# Side chains of a minibinder against a CGNR zinc finger protein

The target was a zinc finger CGNR domain-containing protein from Actinomycetes.

Target sequence: MHFNPYGGAAAELAARLVNAGPDQDLRQLLADADYKPLGSVTAAQVAELRRWIRELDAMFDHPTVRRLNALLAKTTSQPYISTHDDRPPHLHFAQETAPVDERVKAYTAVGLAALFCDDPTRIGRCARVGCDQVFVDTSRNGRRRFCSTRCSTRVHVAEHRSRRAG

Starting minibinder: MEAFEFIKRAAKAAKDGQHDRGFQRLKYRYLNGINRPVVFERLFRLVAALDDPEHADDLAEARRLLAEDYERFLRAQ

Co-folded model of the target and the binder:
């Protein structure tokens, strides 16, 4: 089974949102991720997104059918086929006119669920001891264990030093 | 919790723990109550992995404080 391209970008956005600091501008983060249509984003919508991000964060500790279904149940999903921005046909799970917080919630929940159905081990928290960032793995072979190459390098360097000392 | 200061000092000698985004995220989740049982587990693993004789006193204090905080957390459940 091949990974659904819609789910990949959506799951990556979910991880990026969780890994963002509390002071990071969510409007800018969504714009940087090329999330469209963005439109205006109100303070109330930002607050709702912050609450959503905390729920995503907790799910990354133990991705399970029950927890992913609980996330999906909190979205107002109405699937349709979109060709927005001259892209090939793809599924959307909220109307383009819906508030941005509703759209982002549906987008990220469905993306994580799709990735989970492909392979539950593609979703997790960084394997470096002391790092609490999250990862998703949208690559074909799905062997990612770290949130970044910085963390994988730090573990590799530490393992190399341990072998030389020992 | 004060254990973070001792962990930070022990980690700073080996890495820049103050500016480590991963450690900062761990502290953030603890302070905001995001899945604290898992956060405690990860903190205990971190303290166990920081095996530096030059910071043995800091690590001992971190372990003591973390255990006290964990016991307090369990009693509050």
């Amino acid at each position: 089974m091949h990974f659904n391209p819609y789910g990949g970008a959506a799951a990556e956005l979910a991880a990026r949102l969780v890994n963002a600091g509390p002071d990071q501008d969510l409007r800018q983060l969504l714009a940087d991720a090329d999330y469209k249509p963005l439109g205006s984003v109100t303070a109330a919508q930002v607050a709702e997104l912050r609450r959503w991000i905390r729920e995503l964060d907790a799910m990354f500790d133990h991705p399970t059918v029950r927890r992913l279904n609980a996330l999906l149940a909190k979205t107002t999903s109405q699937p349709y086929i979109s060709t927005h921005d001259d892209r090939p046909p793809h599924l959307h799970f909220a109307q383009e006119t819906a508030p941005v917080d509703e759209r982002v919630k549906a987008y990220t929940a469905v993306g994580l669920a799709a990735l989970f159905c492909d392979d539950p081990t593609r979703i997790g928290r960084c394997a470096r001891v002391g790092c609490d960032q999250v990862f998703v793995d949208t690559s074909r072979n799905g062997r990612r264990r770290f949130c970044s190459t910085r963390c994988s390098t730090r573990v590799h360097v530490a393992e190399h030093r341990s072998r030389r000392a020992g | 919790m004060e254990a973070f200061e001792f962990i930070k000092r022990a980690a700073k000698a080996a890495k820049d723990g103050q500016h480590d985004r991963g450690f900062q995220r761990l502290k953030y989740r603890y302070l905001n109550g995001i899945n604290r049982p898992v956060v405690f587990e990860r903190l205990f693993r971190l303290v166990a992995a920081l095996d530096d004789p030059e910071h043995a006193d800091d690590l001992a204090e971190a372990r003591r404080l973390l255990a006290e905080d964990y016991e307090r957390f369990l009693r509050a459940q």

All structures and binding outcomes here were computed rather than measured.

## Helices 2 and 3 around target Asp132

The binder was altered by p.Gly22Glu + p.Arg25Tyr + p.Tyr28Lys + p.Arg45Lys. Its predicted grip was thereby greatly loosened. In the starting design, the first incumbent, binder Gly22 hydrogen-bonded backbone to backbone with target Asp132, and binder Arg25 formed a salt bridge with target Asp57. Binder Tyr28 and Arg45 rested on target Pro22 and Val129, respectively. The mutant could not be placed reliably, and no single mutation could be blamed.

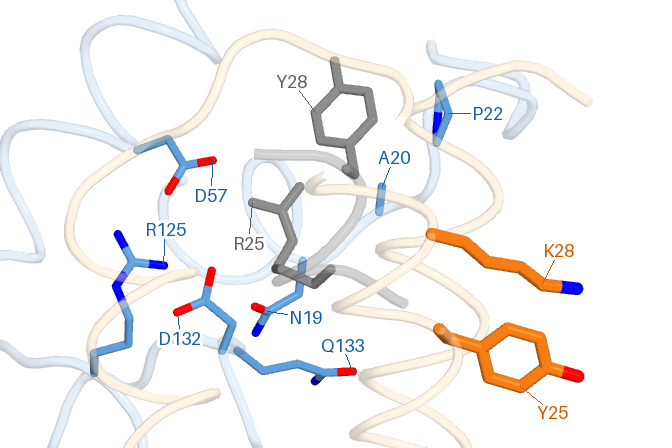
Mutations p.Arg25Tyr + p.Tyr28Lys overlaid on the incumbent's pose near target Pro22, Asp57 and Asp132, with old side chains gray, new ones orange and target residues blue. Dashes in these pictures mark polar contacts in a single prediction; the text goes by what most predictions agree on, which may be fewer bonds.

The p.Tyr28Gly variant showed far poorer predicted binding. Tyr28, on binder helix 2, had lain against target Pro22, a favorable pairing of an aromatic ring with proline. No dependable pose emerged with glycine, which probably both removed that packing and made the helix less stable.

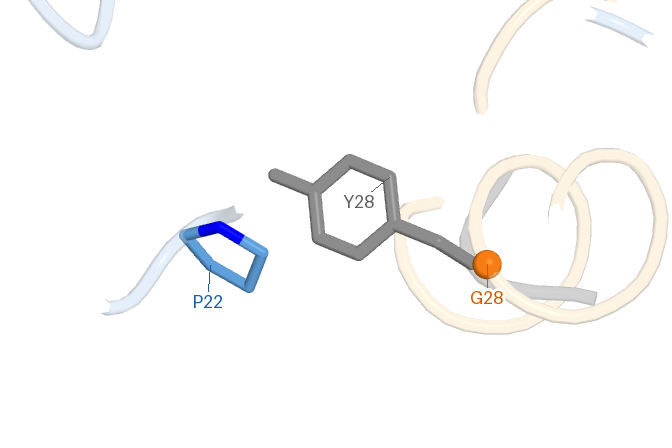
Mutation p.Tyr28Gly overlaid on the incumbent's pose beside target Pro22.

The computed annotation for p.Arg25Lys + p.Val38Asn + p.Arg45Trp was strongly affinity-reducing. Besides pairing with target Asp57, binder Arg25 had hydrogen-bonded to the backbone of target Val18, while binder Val38 touched target Asp61. Lysine keeps the charge but lacks arginine's flat array of hydrogen-bond donors. That may have mattered, although the pose was uncertain and the helix 3 mutations could also have been responsible.

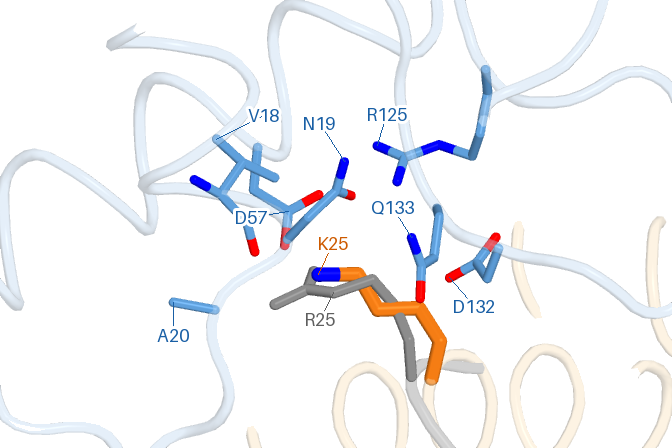
Mutation p.Arg25Lys overlaid on the incumbent's pose near target Val18, Asp57 and Asp132.

The binder was altered by p.Arg42Leu, and its modelled grip loosened sharply. From helix 3, binder Arg42 had formed a salt bridge with target Asp132, leaned on target Arg125 and hydrogen-bonded to the target backbone at Cys126 and Cys131. Leucine's side chain offers neither charge nor donors, which plausibly explained why no convincing complex was found.

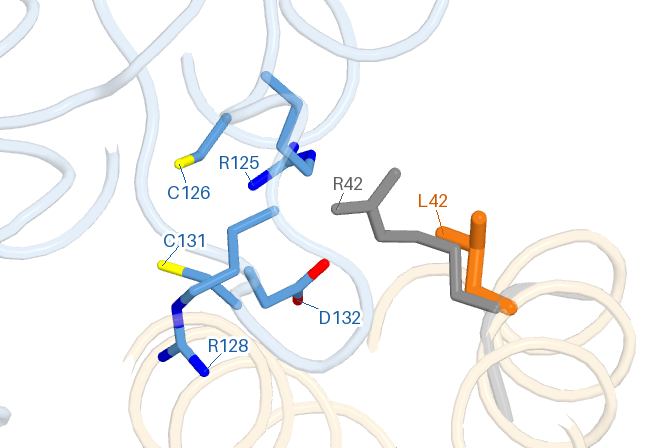
Mutation p.Arg42Leu overlaid on the incumbent's pose near target Cys126, Cys131 and Asp132.

## The binder loop and its flanking helices

The p.Arg21Gln + p.Ile34Thr + p.Asn35Gln + p.Leu46Phe variant showed much poorer computed binding. In the binder loop, Ile34 had nestled against target Arg54, Asp57 and Ala58, and Asn35 had hydrogen-bonded to target Asp61. Neither replacement held a steady contact. Binder position 21 still grazed target Gln133, and position 46 still met target Val129 and Gly130, so the loop was the likelier, though unproven, source of the loss.

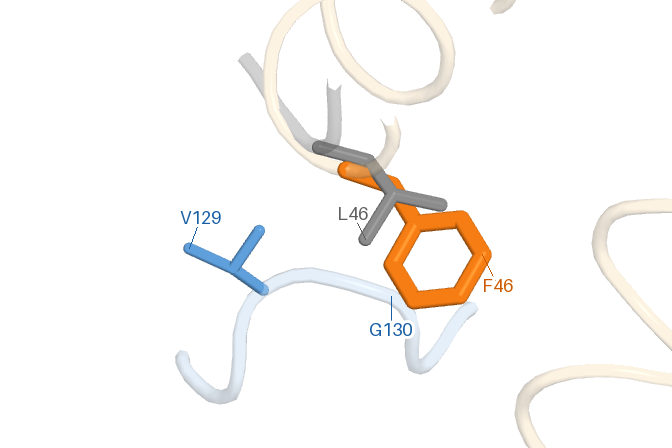
Mutation p.Leu46Phe beside target Val129 and Gly130.

For p.Phe23Thr + p.Arg29Ala + p.Ile34Leu + p.Arg45Gln, the prediction was strongly affinity-reducing. Binder Arg29 had made salt bridges with an acidic cluster on the target, comprising Asp57, Asp61 and Asp132. Alanine cannot reach or neutralize those carboxylates. This was a reasonable suspect, but the accompanying mutations and the lack of a trustworthy pose left the cause open.

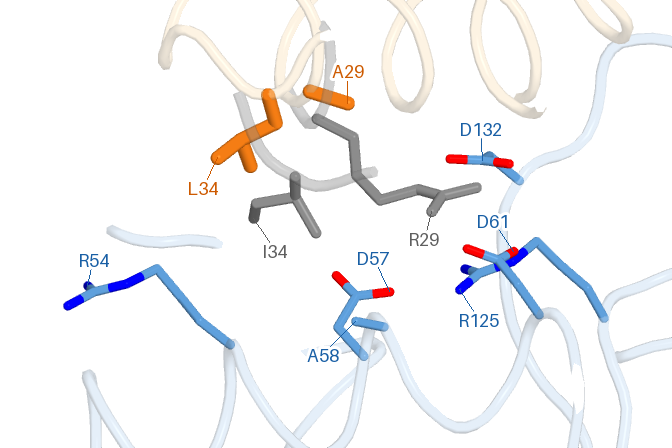
Mutations p.Arg29Ala + p.Ile34Leu overlaid on the incumbent's pose near target Arg54, Asp57, Asp61 and Asp132.

The binder was altered by p.Phe23Trp + p.Ile34Leu + p.Ala49Ile. Its expected grip became far looser. Binder Trp23 only brushed target Gly130, where Phe23 had made a backbone hydrogen bond. Binder Leu34 kept target Arg54 but lost Asp57 and Ala58, suggesting that isoleucine's shape mattered as well as its hydrophobicity. Binder position 49 stayed against target Val129, while binder Arg29 stopped packing against target Arg125. These effects could not be separated.

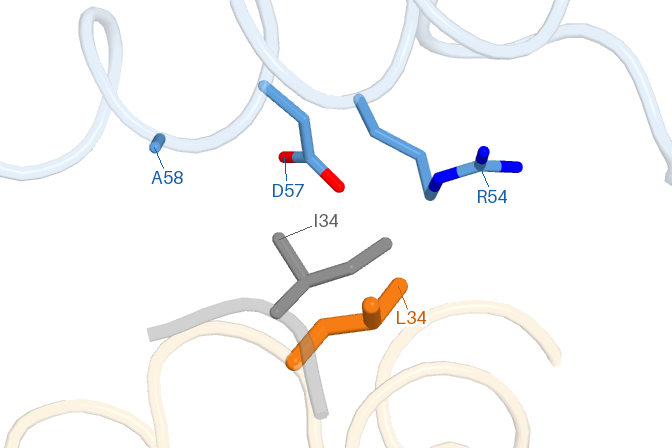
Mutation p.Ile34Leu beside target Arg54, Asp57 and Ala58.

## The middle of helix 2

The p.Arg25Thr + p.Leu26Phe + p.Arg29Lys variant showed far poorer modelled binding. All the original binder residues had contacted target Asp132, and both arginines had paired with target Asp57. Shortening them while enlarging the residue between them may have disrupted this polar network, though the mutant's placement was too uncertain to tell.

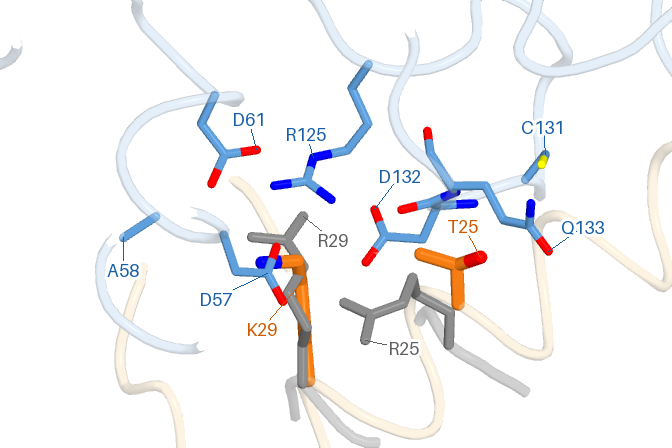
Mutations p.Arg25Thr + p.Arg29Lys overlaid on the incumbent's pose near target Asp57, Asp61 and Asp132.

The computed annotation for p.Leu26Ile was affinity-reducing. Both side chains sat against target Asp132, so the contacts did not explain the decline. Isoleucine branches nearer the backbone and may have suited this helical site less well. The starting design remained the incumbent.

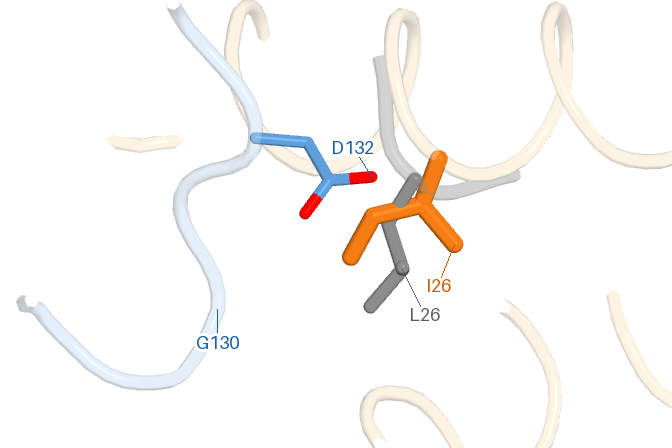
Mutation p.Leu26Ile beside target Gly130 and Asp132.

## Around the target loop from Arg128 to Cys131

The binder was altered by p.Phe23Ile. Its predicted grip was thereby tightened, and this mutant became the incumbent. Binder Phe23 had shared a backbone hydrogen bond with target Gly130, whereas Ile23 only skimmed it. The contacts therefore gave no reason for the gain; perhaps the smaller hydrophobic side chain fitted better within the binder.

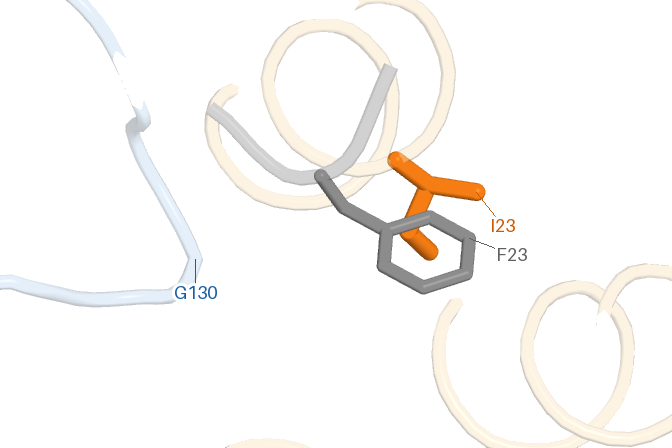
Mutation p.Phe23Ile beside target Gly130.

The p.Gln18Val + p.Pro37Asp + p.Arg45Ala variant showed better predicted binding and was carried forward. Binder Val18 kept glutamine's packing against target Arg128 and Cys131 and also reached target Arg150, so a compact nonpolar group may have suited that surface. Binder position 37 had no lasting contact before or after. Binder Ala45 scarcely reached target Val129, implying that the arginine's packing there was dispensable in this combination. No mutation could take sole credit.

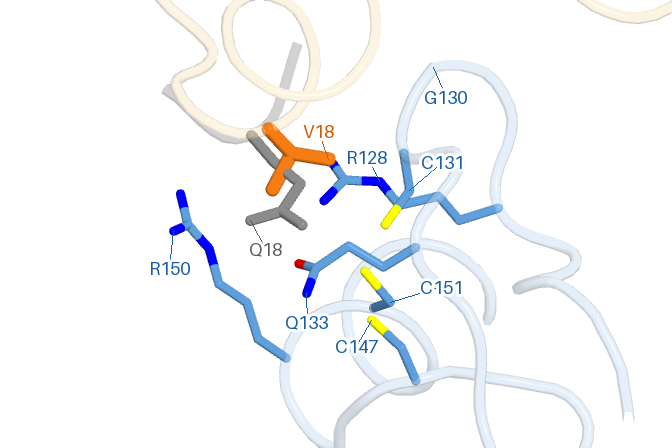
Mutation p.Gln18Val beside target Arg128, Cys131 and Arg150.

For p.Phe6Tyr + p.Lys8Glu + p.His19Tyr + p.Tyr30Phe, the prediction was affinity-enhancing, and all of these mutations joined the incumbent. Only position 19 steadily touched the target, with tyrosine lying on target Gly130 as histidine had. Elsewhere, binder Arg25 and Leu46 lost their packing against target Gln133 and Val129, respectively, and binder Arg21 and Arg42 came near the like charges of target Arg150 and Arg125. These shifts did not account for the gain, which might have arisen within the binder's own fold.

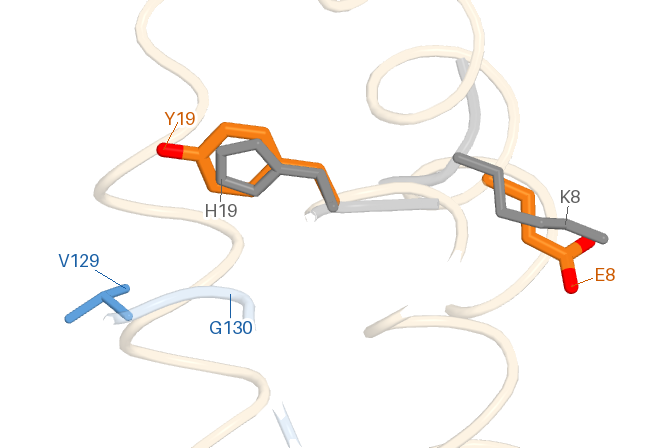
Mutations p.His19Tyr + p.Lys8Glu, with target Val129 and Gly130.

## The central arginines and their neighbors

The binder was altered by p.Arg25Phe, and its computed grip loosened greatly. The ring lay against target Arg125 and Asp132 but could not reproduce arginine's salt bridge to target Asp57 or its hydrogen bonds to the target backbone at Val18 and Asp132. Binder Tyr19, Leu26 and Tyr28 also lost packing contacts. New contacts from binder Val18 and Gly22 to target Gly130, and from binder Arg29 to target Asp57, apparently did not compensate. The site seemed to need polar chemistry as well as bulk.

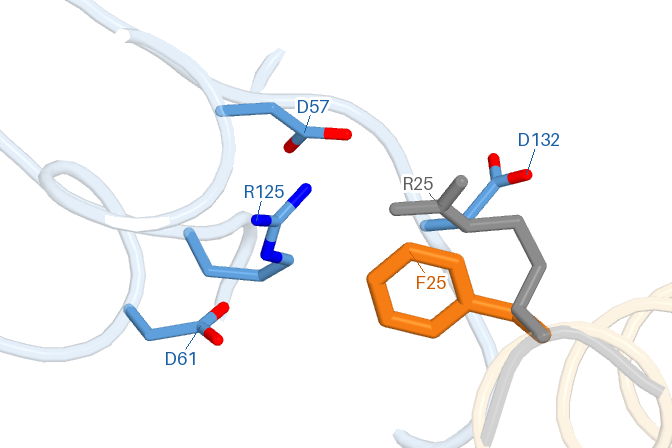
Mutation p.Arg25Phe near target Asp57, Arg125 and Asp132, with the incumbent overlaid on the mutant's pose.

The p.Val18Glu + p.Arg25Thr + p.Tyr28Ile + p.Arg42Val variant showed much poorer predicted binding. It removed the binder arginines that bonded to the target backbone, along with the ring resting on target Pro22 and Arg54, and put a charge at a packing position. No reliable pose resulted, consistent with the earlier single mutations at binder positions 25, 28 and 42.

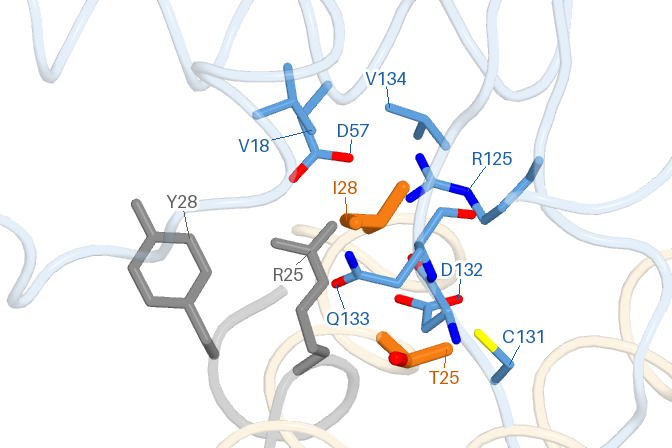
Mutations p.Arg25Thr + p.Tyr28Ile overlaid on the incumbent's pose, with target Val18, Asp57 and Asp132.

The computed annotation for p.Val18Ala + p.Gly22Thr + p.Arg42Thr + p.Leu46Phe was strongly affinity-reducing. Threonine at binder position 42 was probably too short to replace arginine's backbone bonds and, like leucine, had no charge for target Asp132. At binder position 22, it may have crowded target Gly130 and Asp132. The complex could not be modelled with confidence, so both readings remained tentative.

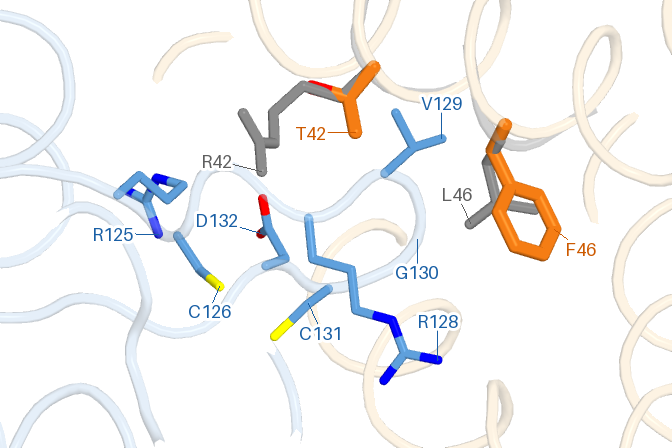
Mutations p.Arg42Thr + p.Leu46Phe overlaid on the incumbent's pose near target Cys126, Gly130, Cys131 and Asp132.

## The whole interface

The best design carried p.Phe6Tyr + p.Lys8Glu + p.Gln18Val + p.His19Tyr + p.Phe23Ile + p.Tyr30Phe + p.Pro37Asp + p.Arg45Ala. Its interface was confidently modelled, and its predicted binding was far better than the starting design's.

Final sequence: MEAFEYIERAAKAAKDGVYDRGIQRLKYRFLNGINRDVVFERLFALVAALDDPEHADDLAEARRLLAEDYERFLRAQ

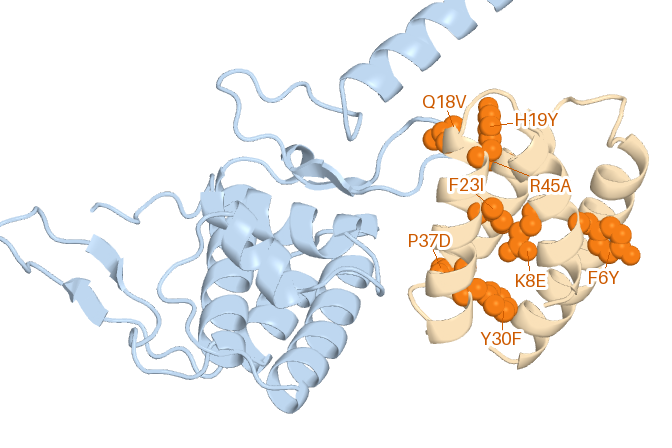
The final complex, with the target pale blue, the binder pale orange and side chains that differ from the start as orange spheres.

The predictions favored arginines at binder positions 25, 29 and 42, facing target Asp57, Asp61 and Asp132 and the nearby backbone. Single mutations supported Arg25 and Arg42, whereas Arg29 was changed only in combinations. Around this core, they favored aromatic Tyr28 against target Pro22, leucine over isoleucine at binder position 26, and isoleucine over phenylalanine at 23.

Combined mutations gave less direct support to branched Ile34 and hydrogen-bonding Asn35 in the binder loop, and to the binder's compact Val18 and aromatic Tyr19 along the target loop. In the final model, binder Asp16 also formed salt bridges with target Arg128, Arg150 and Arg154, though no mutant tested it.

The changes to avoid, by these predictions, were shortening or neutralizing the central arginines, removing the ring at position 28 and, probably, reshaping the loop side chains. The computed gains came from the edges of the interface and beyond, with the charged core retained.